# Nanobody mutants against UPF0225 protein GA0070604_3322

The target is UPF0225 protein GA0070604_3322 from Actinomycetes, or possibly one domain of it.

Target sequence: MARRGAGRGAAEGASGACPCGTGRPYPDCCGPIHRGVSTAATAEALMRSRFSAFAVGDVDHLLRSWHSSTRPATLRLDPGLRWLRLEVLGSDRGGLFDTAGTVRFRAHYREAGRPGTLEEHSRFVREDGHWTYLDAVPDRP

Starting nanobody, numbered sequentially along its chain: QVQLQESGGGLVQPGGSLRLSCAASGSISRFLSLGWYRQPPGKQREWVATIDRFGVLNYADSVKGRFAISRDNAKNTVYLQMNDLKPEDTAVYYCNAKKGTTESWGQGTQVTVSS

Computed backbone of the complex, before any changes:
């Protein structure tokens, strides 16, 4: 059994905080979700868990949490892209009793030694009782 | 709409390598996907590889393990490293960028794999 996150956890920064931005340590935040011990109860929690999965390289969690209609055929992560932290900017619906919701976020990364950001307004829907990432809300000028 | 220009094509022997570049006239950081397509002689254009805004990489089965897509947002450039080239890889290669309903294509660069 591979230790999910163990190598990355040992290399994480001095704060020990989960990359998802809650301020809690990874083992107390997104770790249980990645290990399958708990599930994300809301769209925002799923978004945070998916960001942390990108940051620690947990491809299995990303595949499990992707809506079947939009899941990529191959899931390889670009080794030149390092995800650092997430800021959740807002959300609409996506609560305990909702079946759909959206989350707006700003994700911070480093690429080729330089900092950058990605902002997205993402759609989430329940599939078989679990929150999944669907896709981006289309930009409408 | 962003303008895309491919470069790096040419003639290479089977088993050889080429690296294609796609330069964009503007920022590529917010595109939903960036990718490479190819059109073999007498055939329809077919998908080769994509990289999305999250850094998720996808490849056609025919090139998996031999081709590698990458990007550099600061340079507005997308790359395709092609290794272990085969005659079947002969095609015009096109760079593609998608954002919402907008889709941009380059003019293409010829890759010929021939002994």
């Amino acid at each position: 059994m591979a230790r999910r996150g163990a190598g990355r956890g040992a290399a994480e920064g001095a704060s020990g905080a989960c990359p998802c931005g809650t301020g809690r340590p990874y083992p107390d935040c997104c770790g249980p979700i990645h290990r399958g011990v708990s599930t994300a109860a809301t769209a925002e929690a799923l978004m945070r868990s998916r960001f942390s999965a990108f940051a620690v390289g947990d491809v299995d969690h990303l595949l499990r949490s992707w809506h079947s209609s939009t899941r990529p055929a191959t899931l390889r992560l670009d080794p030149g892209l390092r995800w650092l932290r997430l800021e959740v900017l807002g959300s609409d619906r996506g609560g305990l009793f909702d079946t759909a919701g959206t989350v707006r976020f700003r994700a911070h990364y480093r690429e080729a030694g330089r900092p950058g950001t990605l902002e997205e307004h993402s759609r989430f829907v329940r599939e078989d009782g679990h929150w999944t990432y669907l896709d981006a809300v289309p930009d409408r000028p | 709409q962003v303008q895309l220009q491919e470069s790096g094509g040419g003639l290479v022997q089977p088993g050889g390598s080429l690296r294609l570049s796609c330069a964009a006239s503007g920022s590529i950081s917010r595109f939903l996907s960036l990718g490479w397509y190819r059109q073999p002689p007498g055939k329809q254009r077919e998908w080769v590889a994509t990289i999305d805004r999250f850094g998720v990489l996808n490849y056609a089965d025919s090139v998996k393990g031999r081709f590698a897509i990458s990007r550099d947002n600061a340079k507005n450039t997308v790359y395709l490293q092609m290794n272990d080239l085969k005659p079947e890889d002969t095609a015009v290669y096109y760079c593609n960028a998608k954002k919402g309903t907008t889709e941009s294509w380059g003019q293409g660069t010829q890759v010929t794999v021939s002994s």

All structures and binding outcomes here are computer predictions, not measurements.

## 1. Mutant N58V

The starting nanobody is the first template, the design against which a mutant is compared. Its N58, in CDR2, hydrogen bonds to T74 in a target loop. Would you expect N58V to loosen the binder's predicted hold on the target?

Result: No, the predicted hold tightens, and this mutant becomes the template. Valine gives up the hydrogen bond and only grazes target P72 and T74. Nearby, binder F54 trades target Y133 for W83 and F105, and binder R53 lies closer against target E120. The gain may come from CDR2 settling better into a hydrophobic patch.

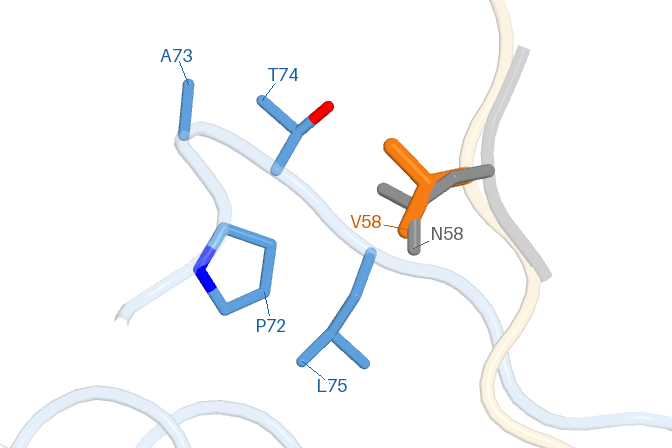
N58V beside target P72, A73, T74 and L75, with the old side chain gray, the new one orange and target residues blue. Each close-up shows one of several predicted models, with close polar atoms joined by dashes; some don't hold up in repeat predictions, and the text doesn't count them.

## 2. Mutant F54G

Binder F54, in CDR2, nestles among the target's own F54, W83, F105, L118 and E120, and its backbone hydrogen bonds to W83. How should F54G rank against the template in predicted binding?

Result: Far below it, so the template stays. Glycine merely brushes target F54, L81, W83 and L118. Binder I51 also loses touch with target D78, and binder R53 its close fit against E120. Removing the ring probably leaves a largely hydrophobic pocket empty and the neighboring residues less well supported.

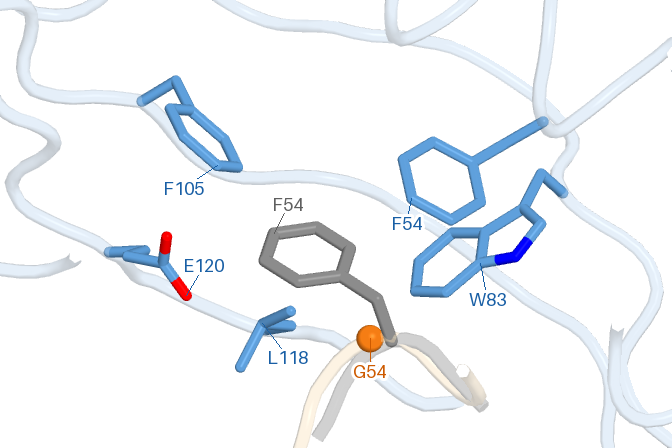
F54G with target F54, W83, F105, L118 and E120.

## 3. Mutant L34N

Binder L34, in CDR1, has no lasting contact with the target. Judge L34N: does predicted binding drop?

Result: No, it climbs, and L34N joins the template. The asparagine makes no lasting contact either. Binder K99 now rests against target D139, while binder R71 loses its salt bridge to E111, N73 its hydrogen bond to Y109, and R53 its close fit against E120. These contacts do not explain the gain, which may be an indirect effect on the nanobody's loops.

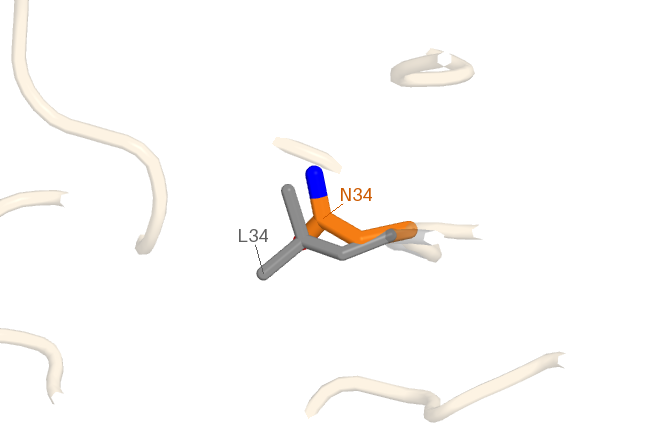
L34N, with no target residue near enough to be drawn.

## 4. Mutant L57Y

Binder L57, in CDR2, lies along target loop residues R76, L77 and D78 and forms a backbone-to-backbone hydrogen bond with R76. Would L57Y be predicted to bind more weakly than the template, or more strongly?

Result: Much more weakly, most likely, and the template is kept. The mutant cannot be placed on the target with confidence, so there are no new contacts to interpret. One possibility is that a broad, rigid ring suits this loop less well than leucine does.

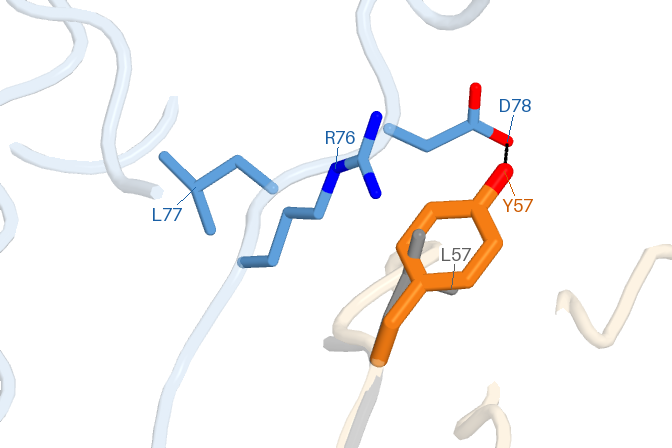
L57Y beside target R76, L77 and D78.

## 5. Mutant L32F, R53S, F54N

Binder L32, in CDR1, touches target P138. Binder R53, in CDR2, leans on target L118, hydrogen bonds to the E119 backbone and forms a salt bridge with E120, while binder F54 fills the hydrophobic pocket. Do L32F, R53S and F54N together weaken predicted binding?

Result: Yes, greatly, and none is carried forward. F32 makes no stable contact, and S53 only skims target L118 and E120. N54 touches target F54 and hydrogen bonds to E120, but no longer engages W83, F105 or L118. Binder R30 picks up target L81, Y109 and a salt bridge to E111, evidently too little to compensate. Losing the pocket contacts and the R53 salt bridge is a plausible cause, though the three replacements cannot be separated.

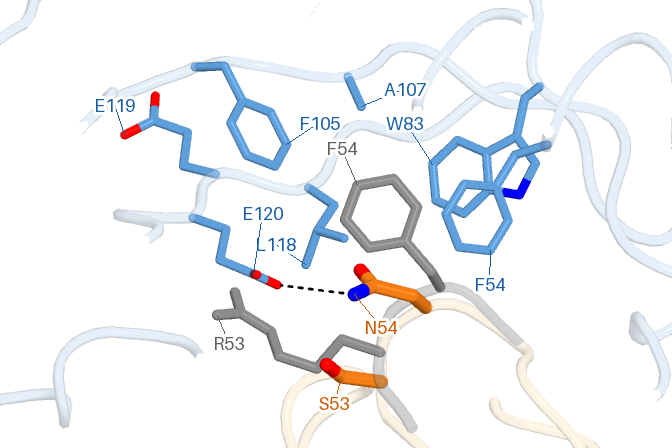
R53S and F54N with target F54, W83, F105, L118, E119 and E120.

## 6. Mutant V58Y

Binder V58 makes only glancing contact with target P72 and T74. Could V58Y cost the binder some of its predicted grip?

Result: Yes, the predicted grip loosens sharply, so valine stays. Tyrosine rests against target P72, and binder framework residue A74 gains contact with target R114. Added contacts do not account for such a loss. The site may prefer a compact side chain, with a large ring disturbing how CDR2 sits.

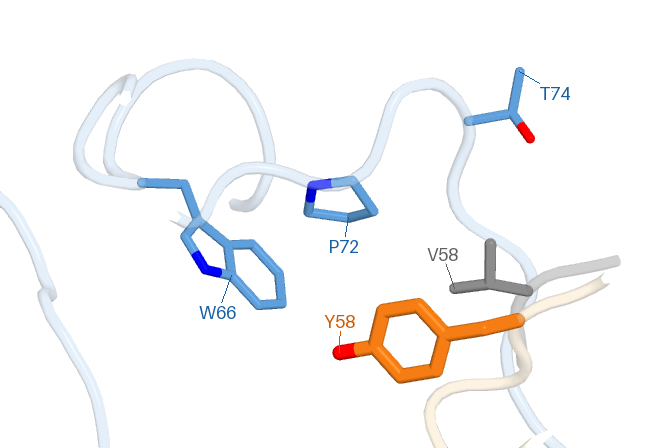
V58Y near target W66, P72 and T74.

## 7. Mutant L32F, R53N, L57R

In the template, L32 touches target P138, R53 engages target L118 to E120, and L57 runs along target R76 to D78. Would you expect L32F, R53N and L57R together to loosen the predicted hold?

Result: Yes, it loosens severely, and the template is unchanged. No reliable binding arrangement emerges. Asparagine cannot form a salt bridge with target E120, and arginine at 57 would bring positive charge near target R76. Either could matter, as could L32F, but no single replacement can be blamed.

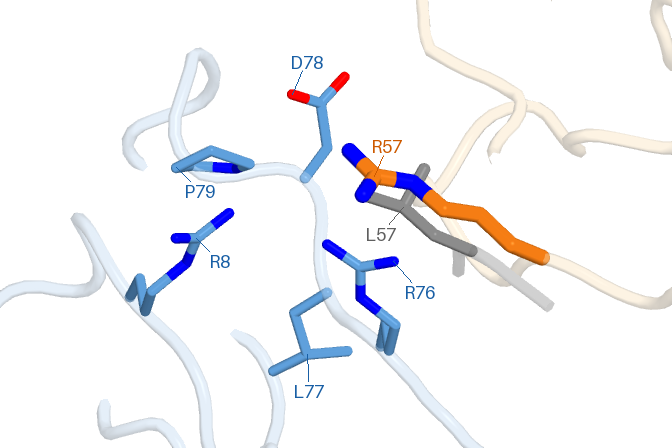
L57R with target R8, R76, L77, D78 and P79.

## 8. Mutant I28V, F54M, T102R

Binder I28 in CDR1 and T102 in CDR3 make no consistent contact with the target. Binder F54 sits against target F54, W83, F105 and L118. How should a mutant with I28V, F54M and T102R rank against the template in predicted binding?

Result: Above it, and all three replacements enter the template. M54 keeps those four contacts and the backbone hydrogen bond to W83, and also reaches target F51. Binder N73 gains a hydrogen bond and close contact with target E111, while V28 and R102 remain off the interface. Flexible, hydrophobic methionine may follow the pocket's shape better than a ring, but F54M is not tested alone, so the credit belongs to the set.

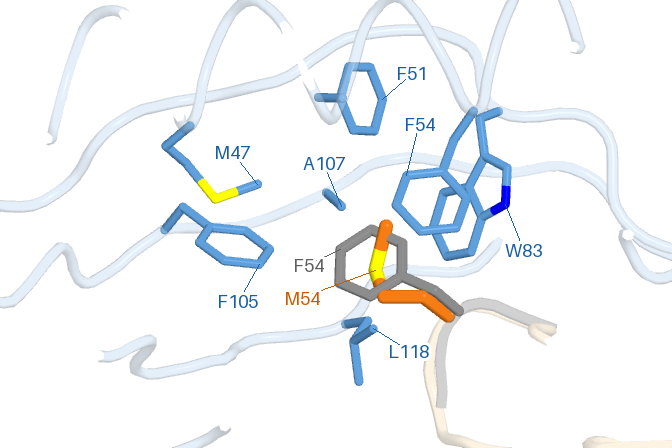
F54M among target M47, F51, F54, W83, F105, A107 and L118.

## 9. Mutant L57Y

In the template that now carries M54, binder L57 still lies against target R76, L77 and D78, bonded to the R76 backbone. Judge L57Y in this setting: does predicted binding drop?

Result: Yes, it drops steeply, and leucine is retained. Tyrosine keeps the same local contacts, but the nanobody shifts on the target. Binder M54 loses its backbone bond to W83, V56 its contact with W66, and K64 its hydrogen bond to T74. Binder R30 and F31 now meet target Y109, and R30 pairs with E111. The ring apparently fits only at the expense of the surrounding interface.

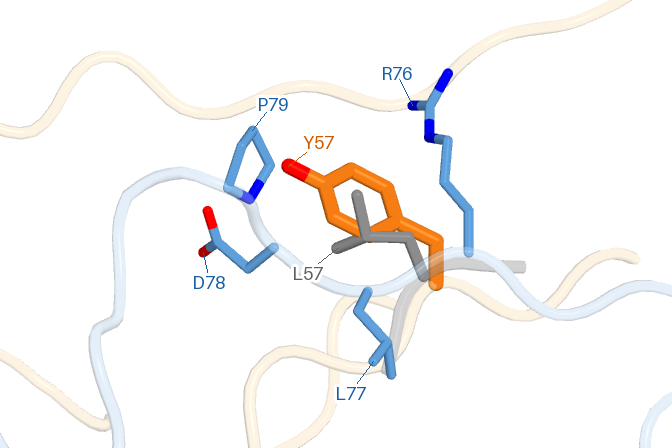
L57Y alongside target R76, L77, D78 and P79.

## 10. Mutant G55K

Binder G55, in CDR2, makes a backbone-to-backbone hydrogen bond with target D78. Would G55K be predicted to bind more weakly than the template, or more strongly?

Result: More weakly, most likely, so glycine stays. Lysine preserves the backbone bond, touches target D78 and L81, and forms salt bridges with D78 and E111. However, binder M54 loses its backbone bond to W83, and binder L57 parts from L77 and D78. Making room for a side chain here seems to cost more than the new charge pairs return.

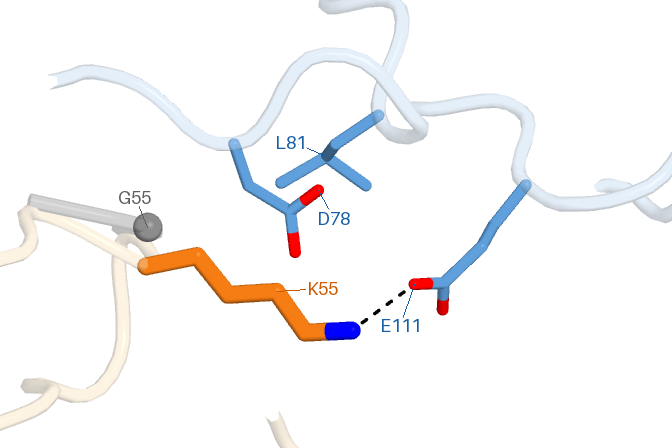
G55K with target D78, L81 and E111.

## 11. Mutant G55P

Binder G55 meets target D78 through its backbone alone. Does G55P weaken predicted binding?

Result: Yes, drastically, and the template stands. The prediction settles on no trustworthy complex. Proline has no backbone NH to donate and cannot adopt many of glycine's conformations, so it probably disrupts the CDR2 turn and its pairing with the target loop.

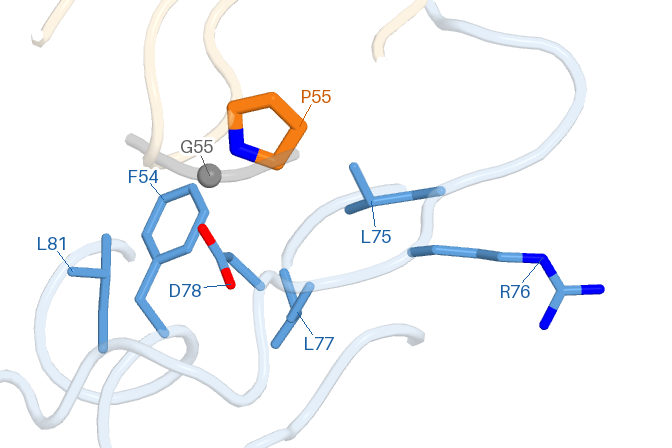
G55P near target F54, L75, R76, L77, D78 and L81.

## 12. Mutant T101K

Binder T101, in CDR3, does not regularly touch the target. Could T101K cost the binder some of its predicted grip?

Result: No, the predicted grip stays about as before, and the replacement is not adopted. Lysine finds no regular partner either, which probably explains why the extra length and charge matter so little.

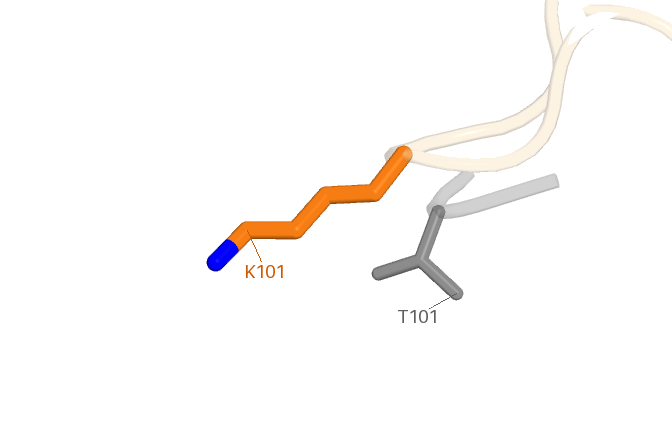
T101K, with no target residue within drawing range.

## 13. Mutant V56I, L57N, G100H

Binder V56, in CDR2, fits against target F54, W66 and L75, and L57 follows target R76 to D78. Binder G100, in CDR3, just brushes target P138. Would you expect V56I, L57N and G100H together to loosen the predicted hold?

Result: Yes, by a wide margin, and the template is kept. The mutant's position on the target is too uncertain to assign contacts. Isoleucine could crowd the site at 56, asparagine gives up leucine's nonpolar surface, and histidine adds bulk near target P138. Their separate effects are unknown.

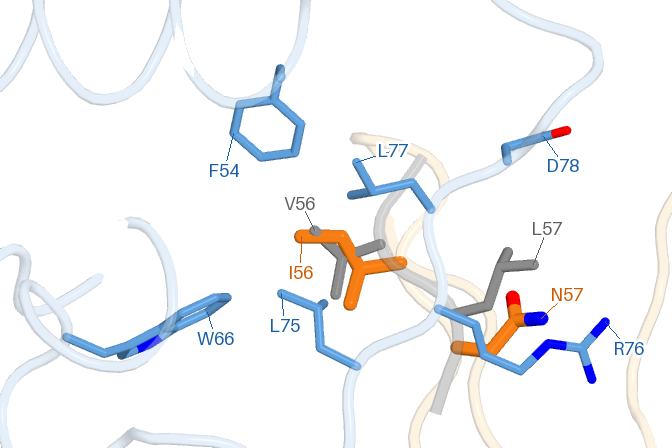
V56I and L57N with target F54, W66, L75, R76, L77 and D78.

## 14. Mutant F31V

Binder F31, in CDR1, has no persistent contact with the target. How should F31V rank against the template in predicted binding?

Result: About level with it, so the template keeps phenylalanine. Valine also stays clear of the target, suggesting that this ring contributes little to the interface.

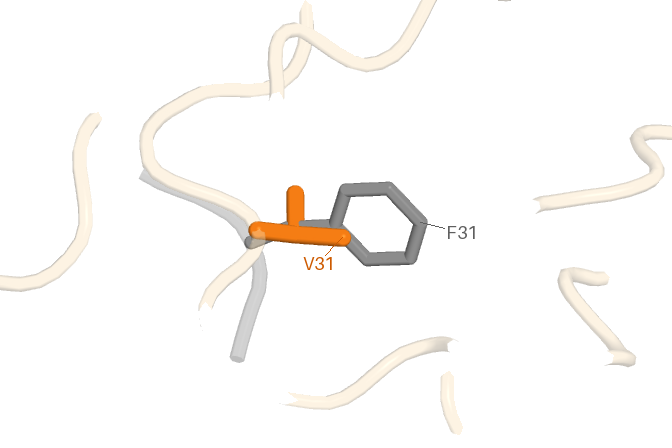
F31V, with no target residue close enough to appear.

## 15. Mutant R53Y, L57T, V58R

Binder R53 engages target L118, the E119 backbone and the charge of E120. Binder L57 lines target R76 to D78, and V58 touches target P72. Judge R53Y, L57T and V58R together: does predicted binding drop?

Result: Yes, it falls a long way, and none is kept. The nanobody adopts a different orientation. Y53 lies against target W83 and L118 without arginine's polar bonds, while T57 and R58 have no stable contacts. Changing three CDR2 residues at once probably undoes the loop's fit, though the share of each is unclear.

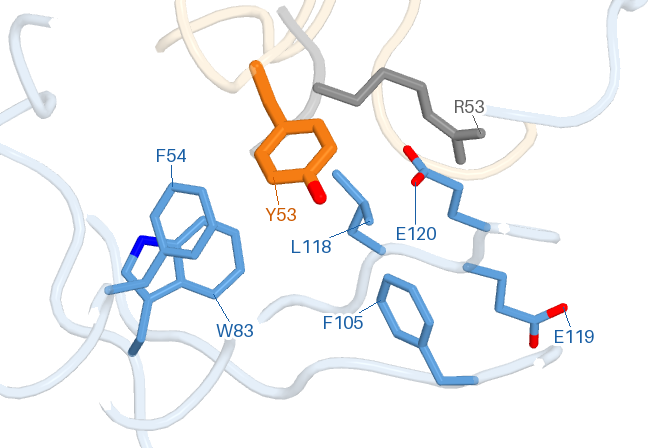
R53Y with target F54, W83, F105, L118, E119 and E120.

## The resulting design

The best design is mutant 8, which carries I28V, L34N, F54M, N58V and T102R. It is predicted to bind far better than the starting nanobody, and its interface is modelled with confidence.

Final sequence: QVQLQESGGGLVQPGGSLRLSCAASGSVSRFLSNGWYRQPPGKQREWVATIDRMGVLVYADSVKGRFAISRDNAKNTVYLQMNDLKPEDTAVYYCNAKKGTRESWGQGTQVTVSS

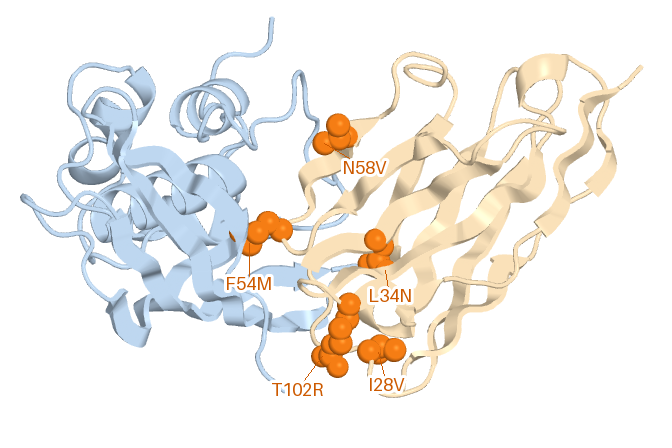
The whole final complex, with the target pale blue, the binder pale orange and side chains that differ from the start as orange spheres.

## What this target wants from a binder

The predictions favor an interface carried by CDR2 positions 53 to 58. Position 54 needs a sizeable hydrophobic side chain for the pocket formed by target F51, F54, W83, F105 and L118. The best design uses methionine, and phenylalanine also fills it. Arginine at 53 complements target E120 and the E119 backbone, although it is never replaced on its own.

Along the target loop from L75 to D78, the predictions favor glycine at 55 and leucine at 57, whose backbones pair with D78 and R76. Between them, V56 meets target F54, W66 and L75, and compact valine at 58 sits by target P72. Binder L32, I51, K64 and N73 add contacts at the edges. Positions 31 and 101 tolerate the replacements tried, while asparagine at 34 is favored for reasons the contacts leave open.

The predictions argue against emptying the pocket at 54, putting lysine or proline at 55, and placing tyrosine at 57 or 58. They also caution against adding salt bridges at the expense of CDR2's backbone bonds and close hydrophobic fit.